Designing a minibinder for a PAS fold-4 domain

How can a small helical protein cover a surface that is part oil and part salt? The target, a PAS fold-4 domain-containing protein from Rhodospirillales, presents leucines, prolines and aromatic rings alongside acidic and basic residues. Burying nonpolar surface is generally favorable, but taking water away from a charge has a cost.

Target sequence: MQFFWKVPVNRFRPRHDAGPSRPTIAVTLAESEATEACRRLLAHIRTLSPGGPARKDRIRPYELPGDLLPHICLLDVLPGDRYRFRLFGTALVDAYGGDATGRMLSEIETGESLEHAHDVCRQVVVSRQPVLTRISFETGLGPIVYDRVVLPLVDAEGEVHWLMALIRIIEGAERHSLLAGLGERLLAVG

Starting binder, 63 residues: MTVEEKYAEKFRELFEDFLREVRRRARRNPNGEISERELARLVRRFLDQVRSYLRLYRFFEED

The predicted pose of the binder on its target:
């Protein structure tokens, strides 16, 4: 999981992408280019609201495929173009190295990563359409690649109050697990 | 089916998926048995699905 590394304060060095490791690359995807998990979530959401954002009150978690559930997170859309994690799936907790629930997006990302993540969230809110991103970065053990979809959820008045995201590792899951097991921490500007 | 019944039925679905995967992994092994390491991995996945389901259910159904 590249998107939301836990930001250490004193004893951690934040993840960085300017040092000896390769920078993070984020590429917007057409839906047909995304991994099956992302496409399955989008297909389900479309059955609930063809042509527009799904209402939060129409989503039934017992109808979501069980294999997607641990990879889902939710964000509150707050006034002033701010975003707060409302729910952080358990597989994301493991991959990220911490539970970001309750944290602001700006508390856990900095620099260009924050600007990109924030821009995706804003784009989804404004366009009322999903955004799919392929994120990749290099480690000492090889590349790790993730697909991420972010989609809007609306209240009964049609206002976008939440974002739903699904994040799936598509390459390098073993490398990610090994690095986490060794206690490796990537730097990000705090 | 009521919301409560659909809530409970999801746990059955997740458990049946877990059992199906256990059987699939056992069939792939030469001795016809799932190893302790493979089983532990599947149990962890099942628990992650259950925990994530409970959190999502609370957000969407009880909120």
């Amino acid at each position: 999981m590249q998107f939301f590394w836990k930001v250490p304060v004193n004893r951690f060095r934040p993840r960085h992408d300017a040092g000896p490791s390769r920078p993070t690359i984020a590429v917007t995807l057409a839906e047909s280019e995304a991994t099956e998990a992302c496409r399955r979530l989008l297909a389900h959401i479309r059955t609930l609201s063809p042509g527009g954002p799904a209402r939060k009150d129409r989503i039934r978690p017992y109808e979501l495929p069980g294999d997607l559930l641990p990879h889902i997170c939710l964000l509150d859309v707050l006034p002033g173009d701010r975003y707060r994690f409302r729910l952080f799936g358990t597989a994301l907790v493991d991959a990220y190295g911490g539970d970001a629930t309750g944290r602001m997006l700006s508390e856990i990302e900095t620099g260009e990563s924050l600007e990109h993540a924030h821009d995706v969230c804003r784009q989804v809110v404004v366009s009322r359409q999903p955004v799919l991103t392929r994120i990749s970065f290099e480690t000492g053990l090889g590349p790790i690649v993730y697909d991420r979809v972010v989609l809007p959820l609306v209240d009964a008045e049609g206002e976008v109050h939440w974002l739903m995201a699904l994040i799936r590792i598509i390459e390098g899951a073993e490398r990610h697990s090994l690095l986490a097991g060794l206690g490796e921490r990537l730097l990000a500007v705090g | 089916m009521t919301v409560e019944e659909k809530y409970a039925e999801k746990f059955r679905e997740l458990f049946e998926d877990f059992l199906r995967e256990v059987r699939r992994r056992a069939r792939r092994n030469p001795n016809g048995e799932i190893s302790e390491r493979e089983l532990a991995r599947l149990v962890r996945r099942f628990l992650d699905q259950v925990r994530s389901y409970l959190r999502l259910y609370r957000f969407f159904e009880e909120d």

Every structure and binding outcome here is computed, and none is measured. Each mutant is built on and compared with the baseline, the best design so far.

1. Is K6H an upgrade? Prediction: no, a downgrade. On the binder's first helix, histidine touches target Tyr62 just as lysine does. Elsewhere, binder Glu61 loses its salt bridge to target Arg60, but the local contacts offer no explanation.

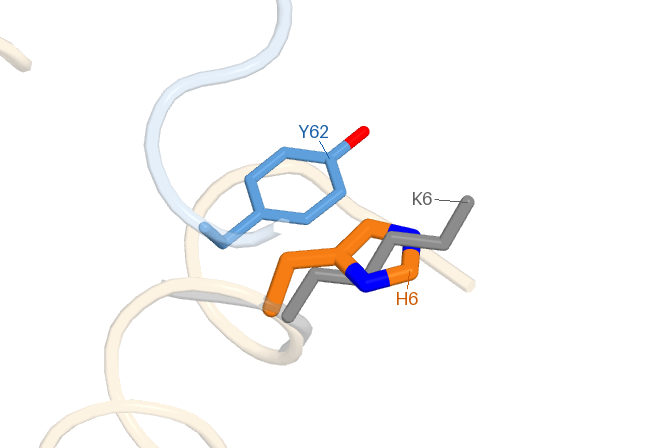
K6H beside target Tyr62, with the old side chain gray, the new one orange and target residues blue. In every panel, a dashed line is a polar contact in that particular model; only those that persist from model to model count as bonds in the text.

2. Is modelled binding worse or better with K10R+D48S? Prediction: worse. Binder Lys10 hydrogen-bonds to the target backbone at Tyr62 and Leu64, whereas arginine keeps only the Leu64 bond. On the second helix, Ser48 adds a hydrogen bond to target Thr90 but gives up packing against it and Pro70. Either mutation could be responsible.

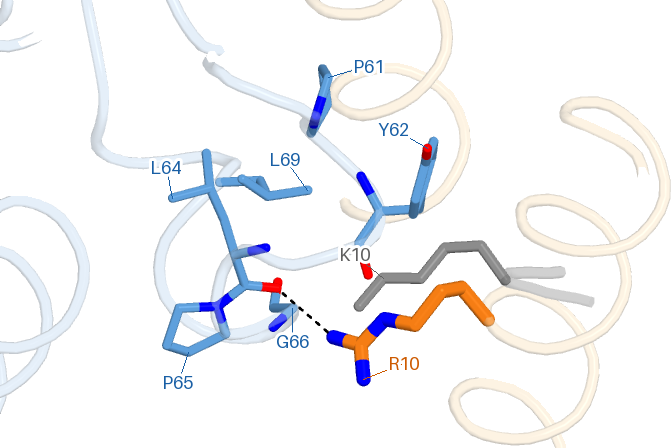
K10R near target Tyr62, Leu64 and their neighbors.

3. Say we put F60L into the binder: gain, loss, or no real change? Prediction: a large loss. Phe60, on the second helix, nestles among target Lys56, Ile59, Pro61, Leu74, Leu153 and Met164. With leucine, the binder cannot be placed reliably. Leucine is also hydrophobic, so this pocket probably needs the ring's size and shape.

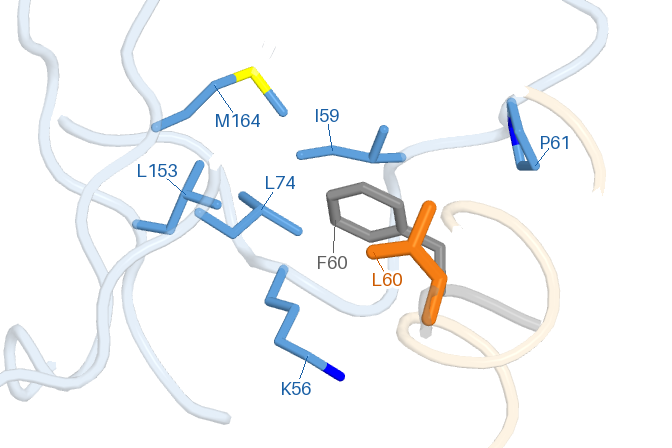
F60L among target Ile59, Pro61, Leu74, Leu153 and Met164.

4. Does S52Y+F60Y improve complementarity at the interface? Prediction: no, binding worsens greatly. In the baseline, binder Ser52 touches target Leu69 and hydrogen-bonds to Thr90. The mutant has no dependable bound arrangement. A bulky ring at 52 may crowd the interface, a hydroxyl at 60 may suit the oily pocket poorly, or both.

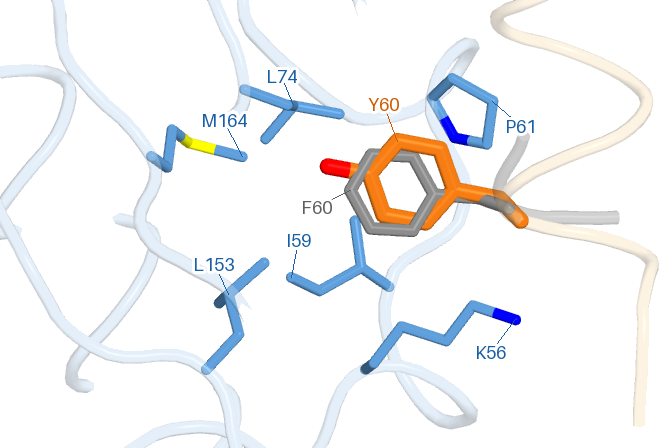
F60Y with target Lys56, Leu74, Leu153 and Met164.

5. Is R55N+D63N an upgrade? Prediction: no, a downgrade. Arg55, on the binder's second helix, forms a salt bridge with target Asp99 and hydrogen bonds to Thr101 and the Phe88 backbone. The shorter, neutral asparagine retains only the contact with target Leu87. At the binder's tail, Asn63 forfeits salt bridges to target Lys56 and Arg86. Lost charge pairing is a plausible cause.

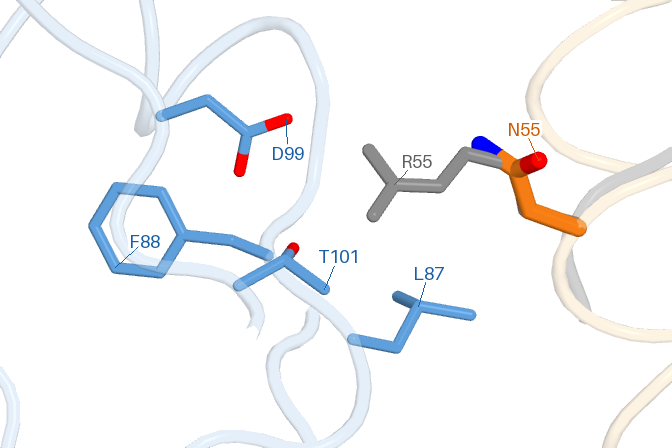
R55N with target Leu87, Phe88, Asp99 and Thr101.

6. Is modelled binding worse or better with R25V+Q49R? Prediction: better, and this mutant becomes the baseline. Position 25, on the first helix, makes no lasting target contact either way. On the second helix, Gln49 lies against target Gly66 and Pro70, while arginine meets Asp67 and Pro70. A positive charge near that aspartate may help, though the mutations are not tested separately.

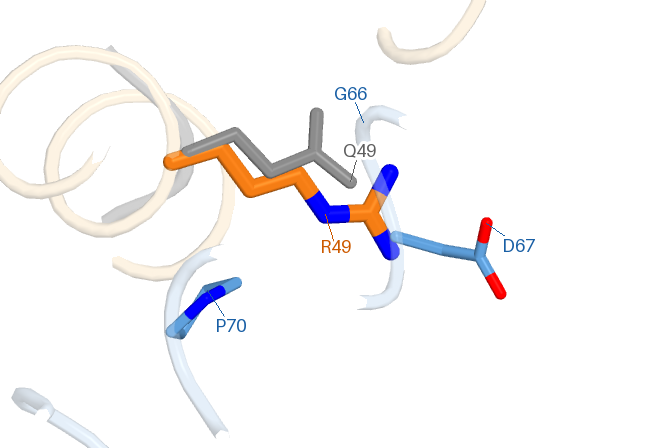
Q49R beside target Gly66, Asp67 and Pro70.

7. Say we introduce Y53F+F60Y: gain, loss, or no real change? Prediction: a large loss. Binder Phe53 keeps the tyrosine's contacts with target Pro61, Tyr62 and Leu69. Binder Tyr60 gains a hydrogen bond to the backbone of target Lys56 but leaves Leu74, Leu153 and Met164. That suggests the hydroxyl keeps the ring from seating in the pocket.

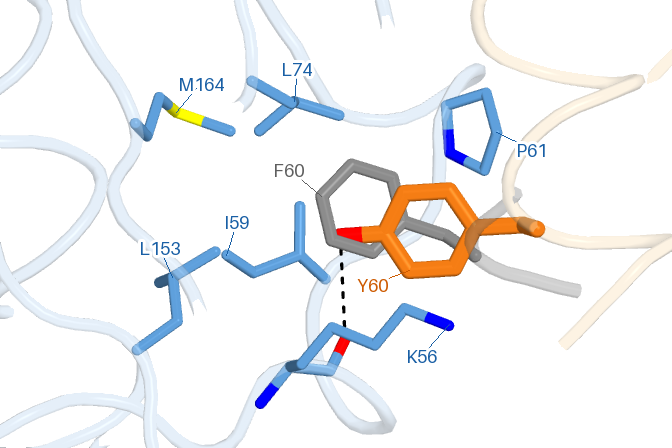
F60Y amid target Lys56, Ile59, Pro61, Leu74, Leu153 and Met164.

8. Does L56P+F60R improve the fit to the target? Prediction: no, binding worsens greatly. Binder Leu56 normally covers target Pro61, Leu69, Ile72 and Leu87, but this mutant's placement is too uncertain to assign contacts. Proline tends to break helices, and arginine is costly to bury, so both could do harm.

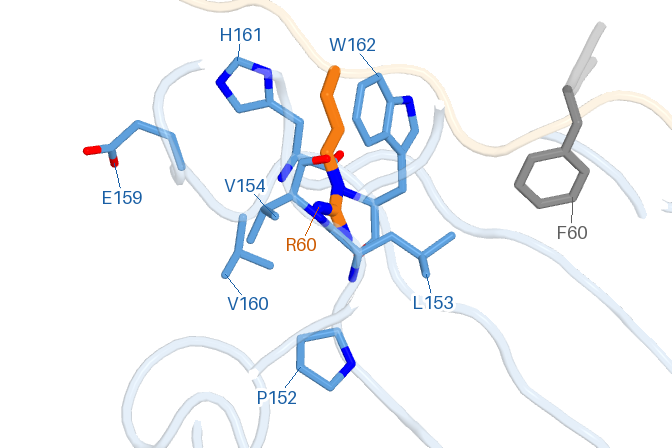
F60R, with the mutant overlaid on the baseline's pose, near target Leu153, Glu159 and Trp162.

9. Is R51K an upgrade? Prediction: no, more of a sidegrade, and the baseline stands. Either side chain only grazes target Thr90 from the second helix. Keeping the charge at such a marginal contact would be expected to change little.

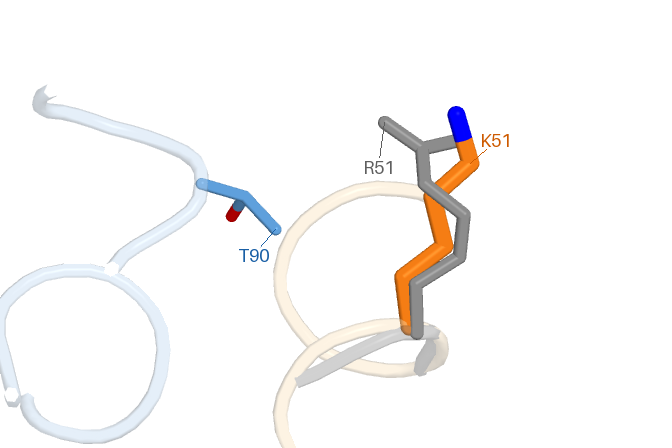
R51K beside target Thr90.

10. Is modelled binding worse or better with Y57E+F59H? Prediction: worse. Binder Glu57 trades packing against target Tyr62 for a hydrogen bond to its backbone and contact with Pro61. Binder Phe59 rests against target Lys56, Leu74, Arg86 and Trp162, while the smaller, more polar histidine reaches only Arg86 and Leu87. Reduced nonpolar burial may outweigh the new contacts.

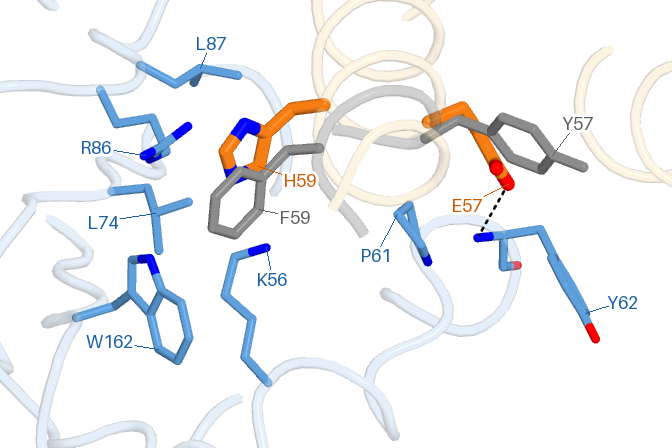
Y57E+F59H with target Lys56, Tyr62, Leu74, Arg86 and Trp162.

11. Say we build in S52A+D63S: gain, loss, or no real change? Prediction: a gain, and both mutations join the baseline. Binder Ala52 keeps serine's contact with target Leu69 and adds Pro70, while Ser63 gives up the tail's salt bridge to target Lys56. A small, nonpolar, helix-favoring residue at 52 plausibly more than repays that loss.

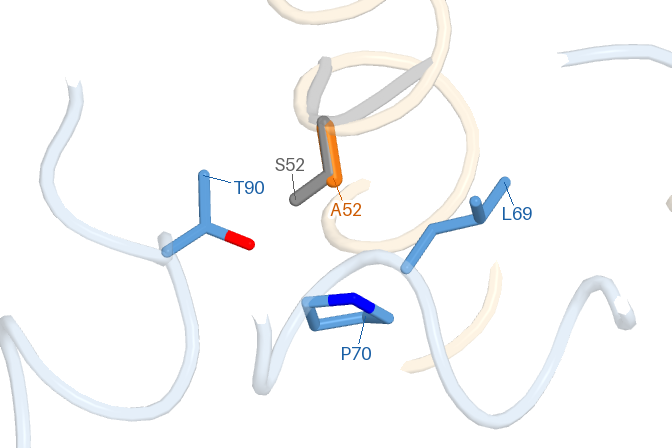
S52A with target Leu69, Pro70 and Thr90.

12. Does K10A+F60V improve complementarity? Prediction: no, binding worsens greatly. Binder Ala10 still touches target Tyr62 but cannot make lysine's hydrogen bonds to the backbone. Binder Val60 reaches only target Ile59 and Pro61. An underfilled pocket probably contributes, as the leucine mutant also suggests.

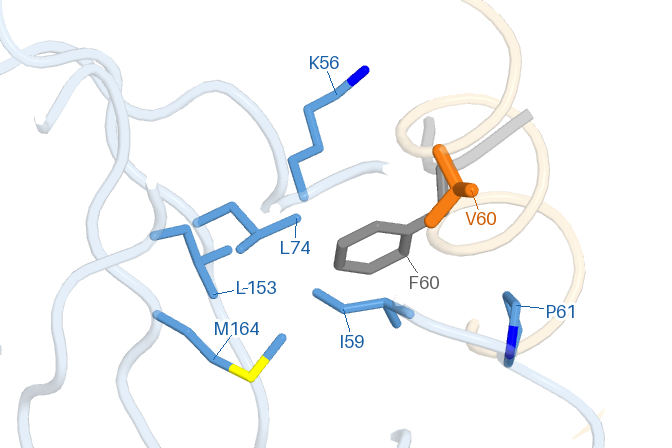
F60V with target Ile59, Pro61, Leu74, Leu153 and Met164.

13. Is R44K an upgrade? Prediction: yes, an upgrade, and it is carried forward. Both residues form a salt bridge from the second helix to target Asp94. With lysine, binder Asp48, Ala52 and Arg55 also settle against target Thr90, perhaps because the shorter side chain lets the helix sit closer.

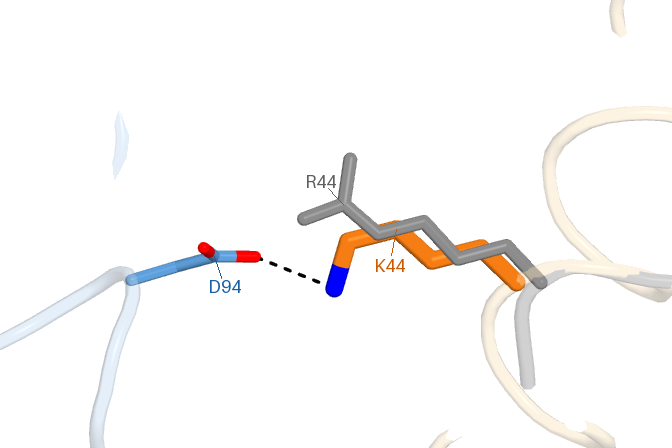
R44K beside target Asp94.

14. Is modelled binding worse or better with K44M+E61Y? Prediction: worse. Uncharged methionine loses the bridge to target Asp94, and binder Asp48 and Ala52 no longer press against target Thr90. Binder position 61 has no stable partner before or after, making the missing bridge the likelier cause.

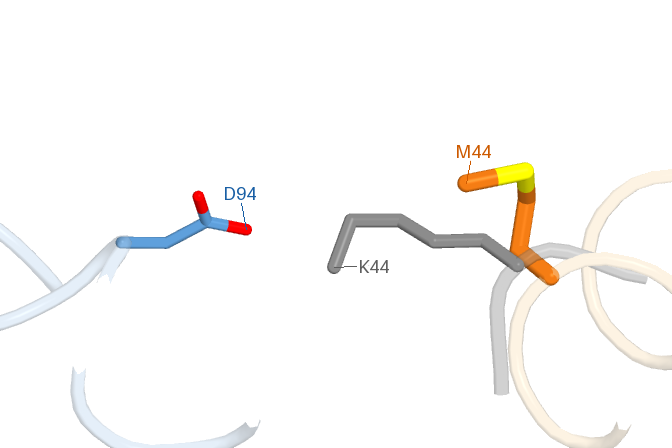
K44M beside target Asp94.

15. Say we make K6H+R55S: gain, loss, or no real change? Prediction: a loss. Binder His6 merely brushes target Tyr62, which lysine leans against. Binder Ser55 keeps target Leu87 but loses Thr90 and the Asp99 salt bridge. K6H is unfavorable alone in an earlier baseline, so serine's share is uncertain.

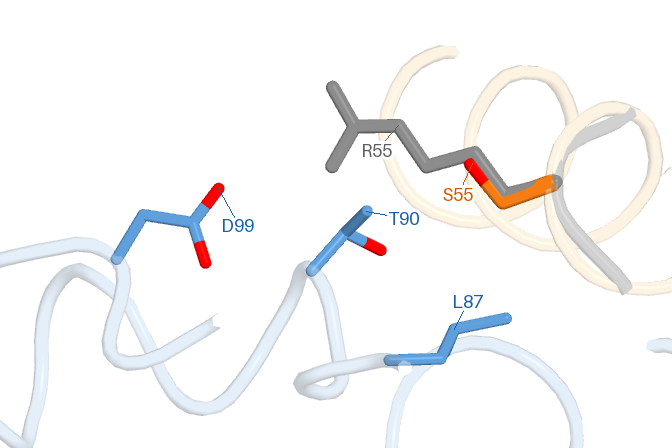
R55S with target Leu87, Thr90 and Asp99.

The best design overall carries R25V+R44K+Q49R+S52A+D63S. It is predicted to bind far better than the start, with a confidently modelled interface.

Final sequence: MTVEEKYAEKFRELFEDFLREVRRVARRNPNGEISERELARLVKRFLDRVRAYLRLYRFFEES

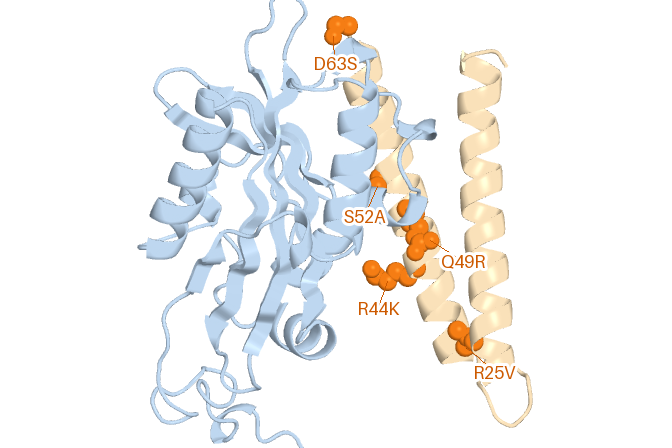
The final complex, with the target pale blue, the binder pale orange and side chains that differ from the start as orange spheres.

So what does this target want from a binder? The predictions favor a second helix with a nonpolar face, built from Tyr53, Leu56, Phe59 and above all Phe60. Every mutant that replaces Phe60 fares far worse, although only leucine is tested alone. Small, nonpolar alanine appears to suit binder position 52.

Around that core, the predictions favor positive side chains near the target's acids: binder Lys44 by target Asp94, Arg49 by Asp67 and Arg55 by Asp99. They also favor keeping binder Lys6 and Lys10 beside target Tyr62, while the salt bridge from position 63 appears dispensable. Much of this rests on paired mutations. With that caution, the changes to avoid are smaller or more polar residues at 59 and 60, bulk at 52, proline within the binding helix, and loss of the charges at 44 and 55.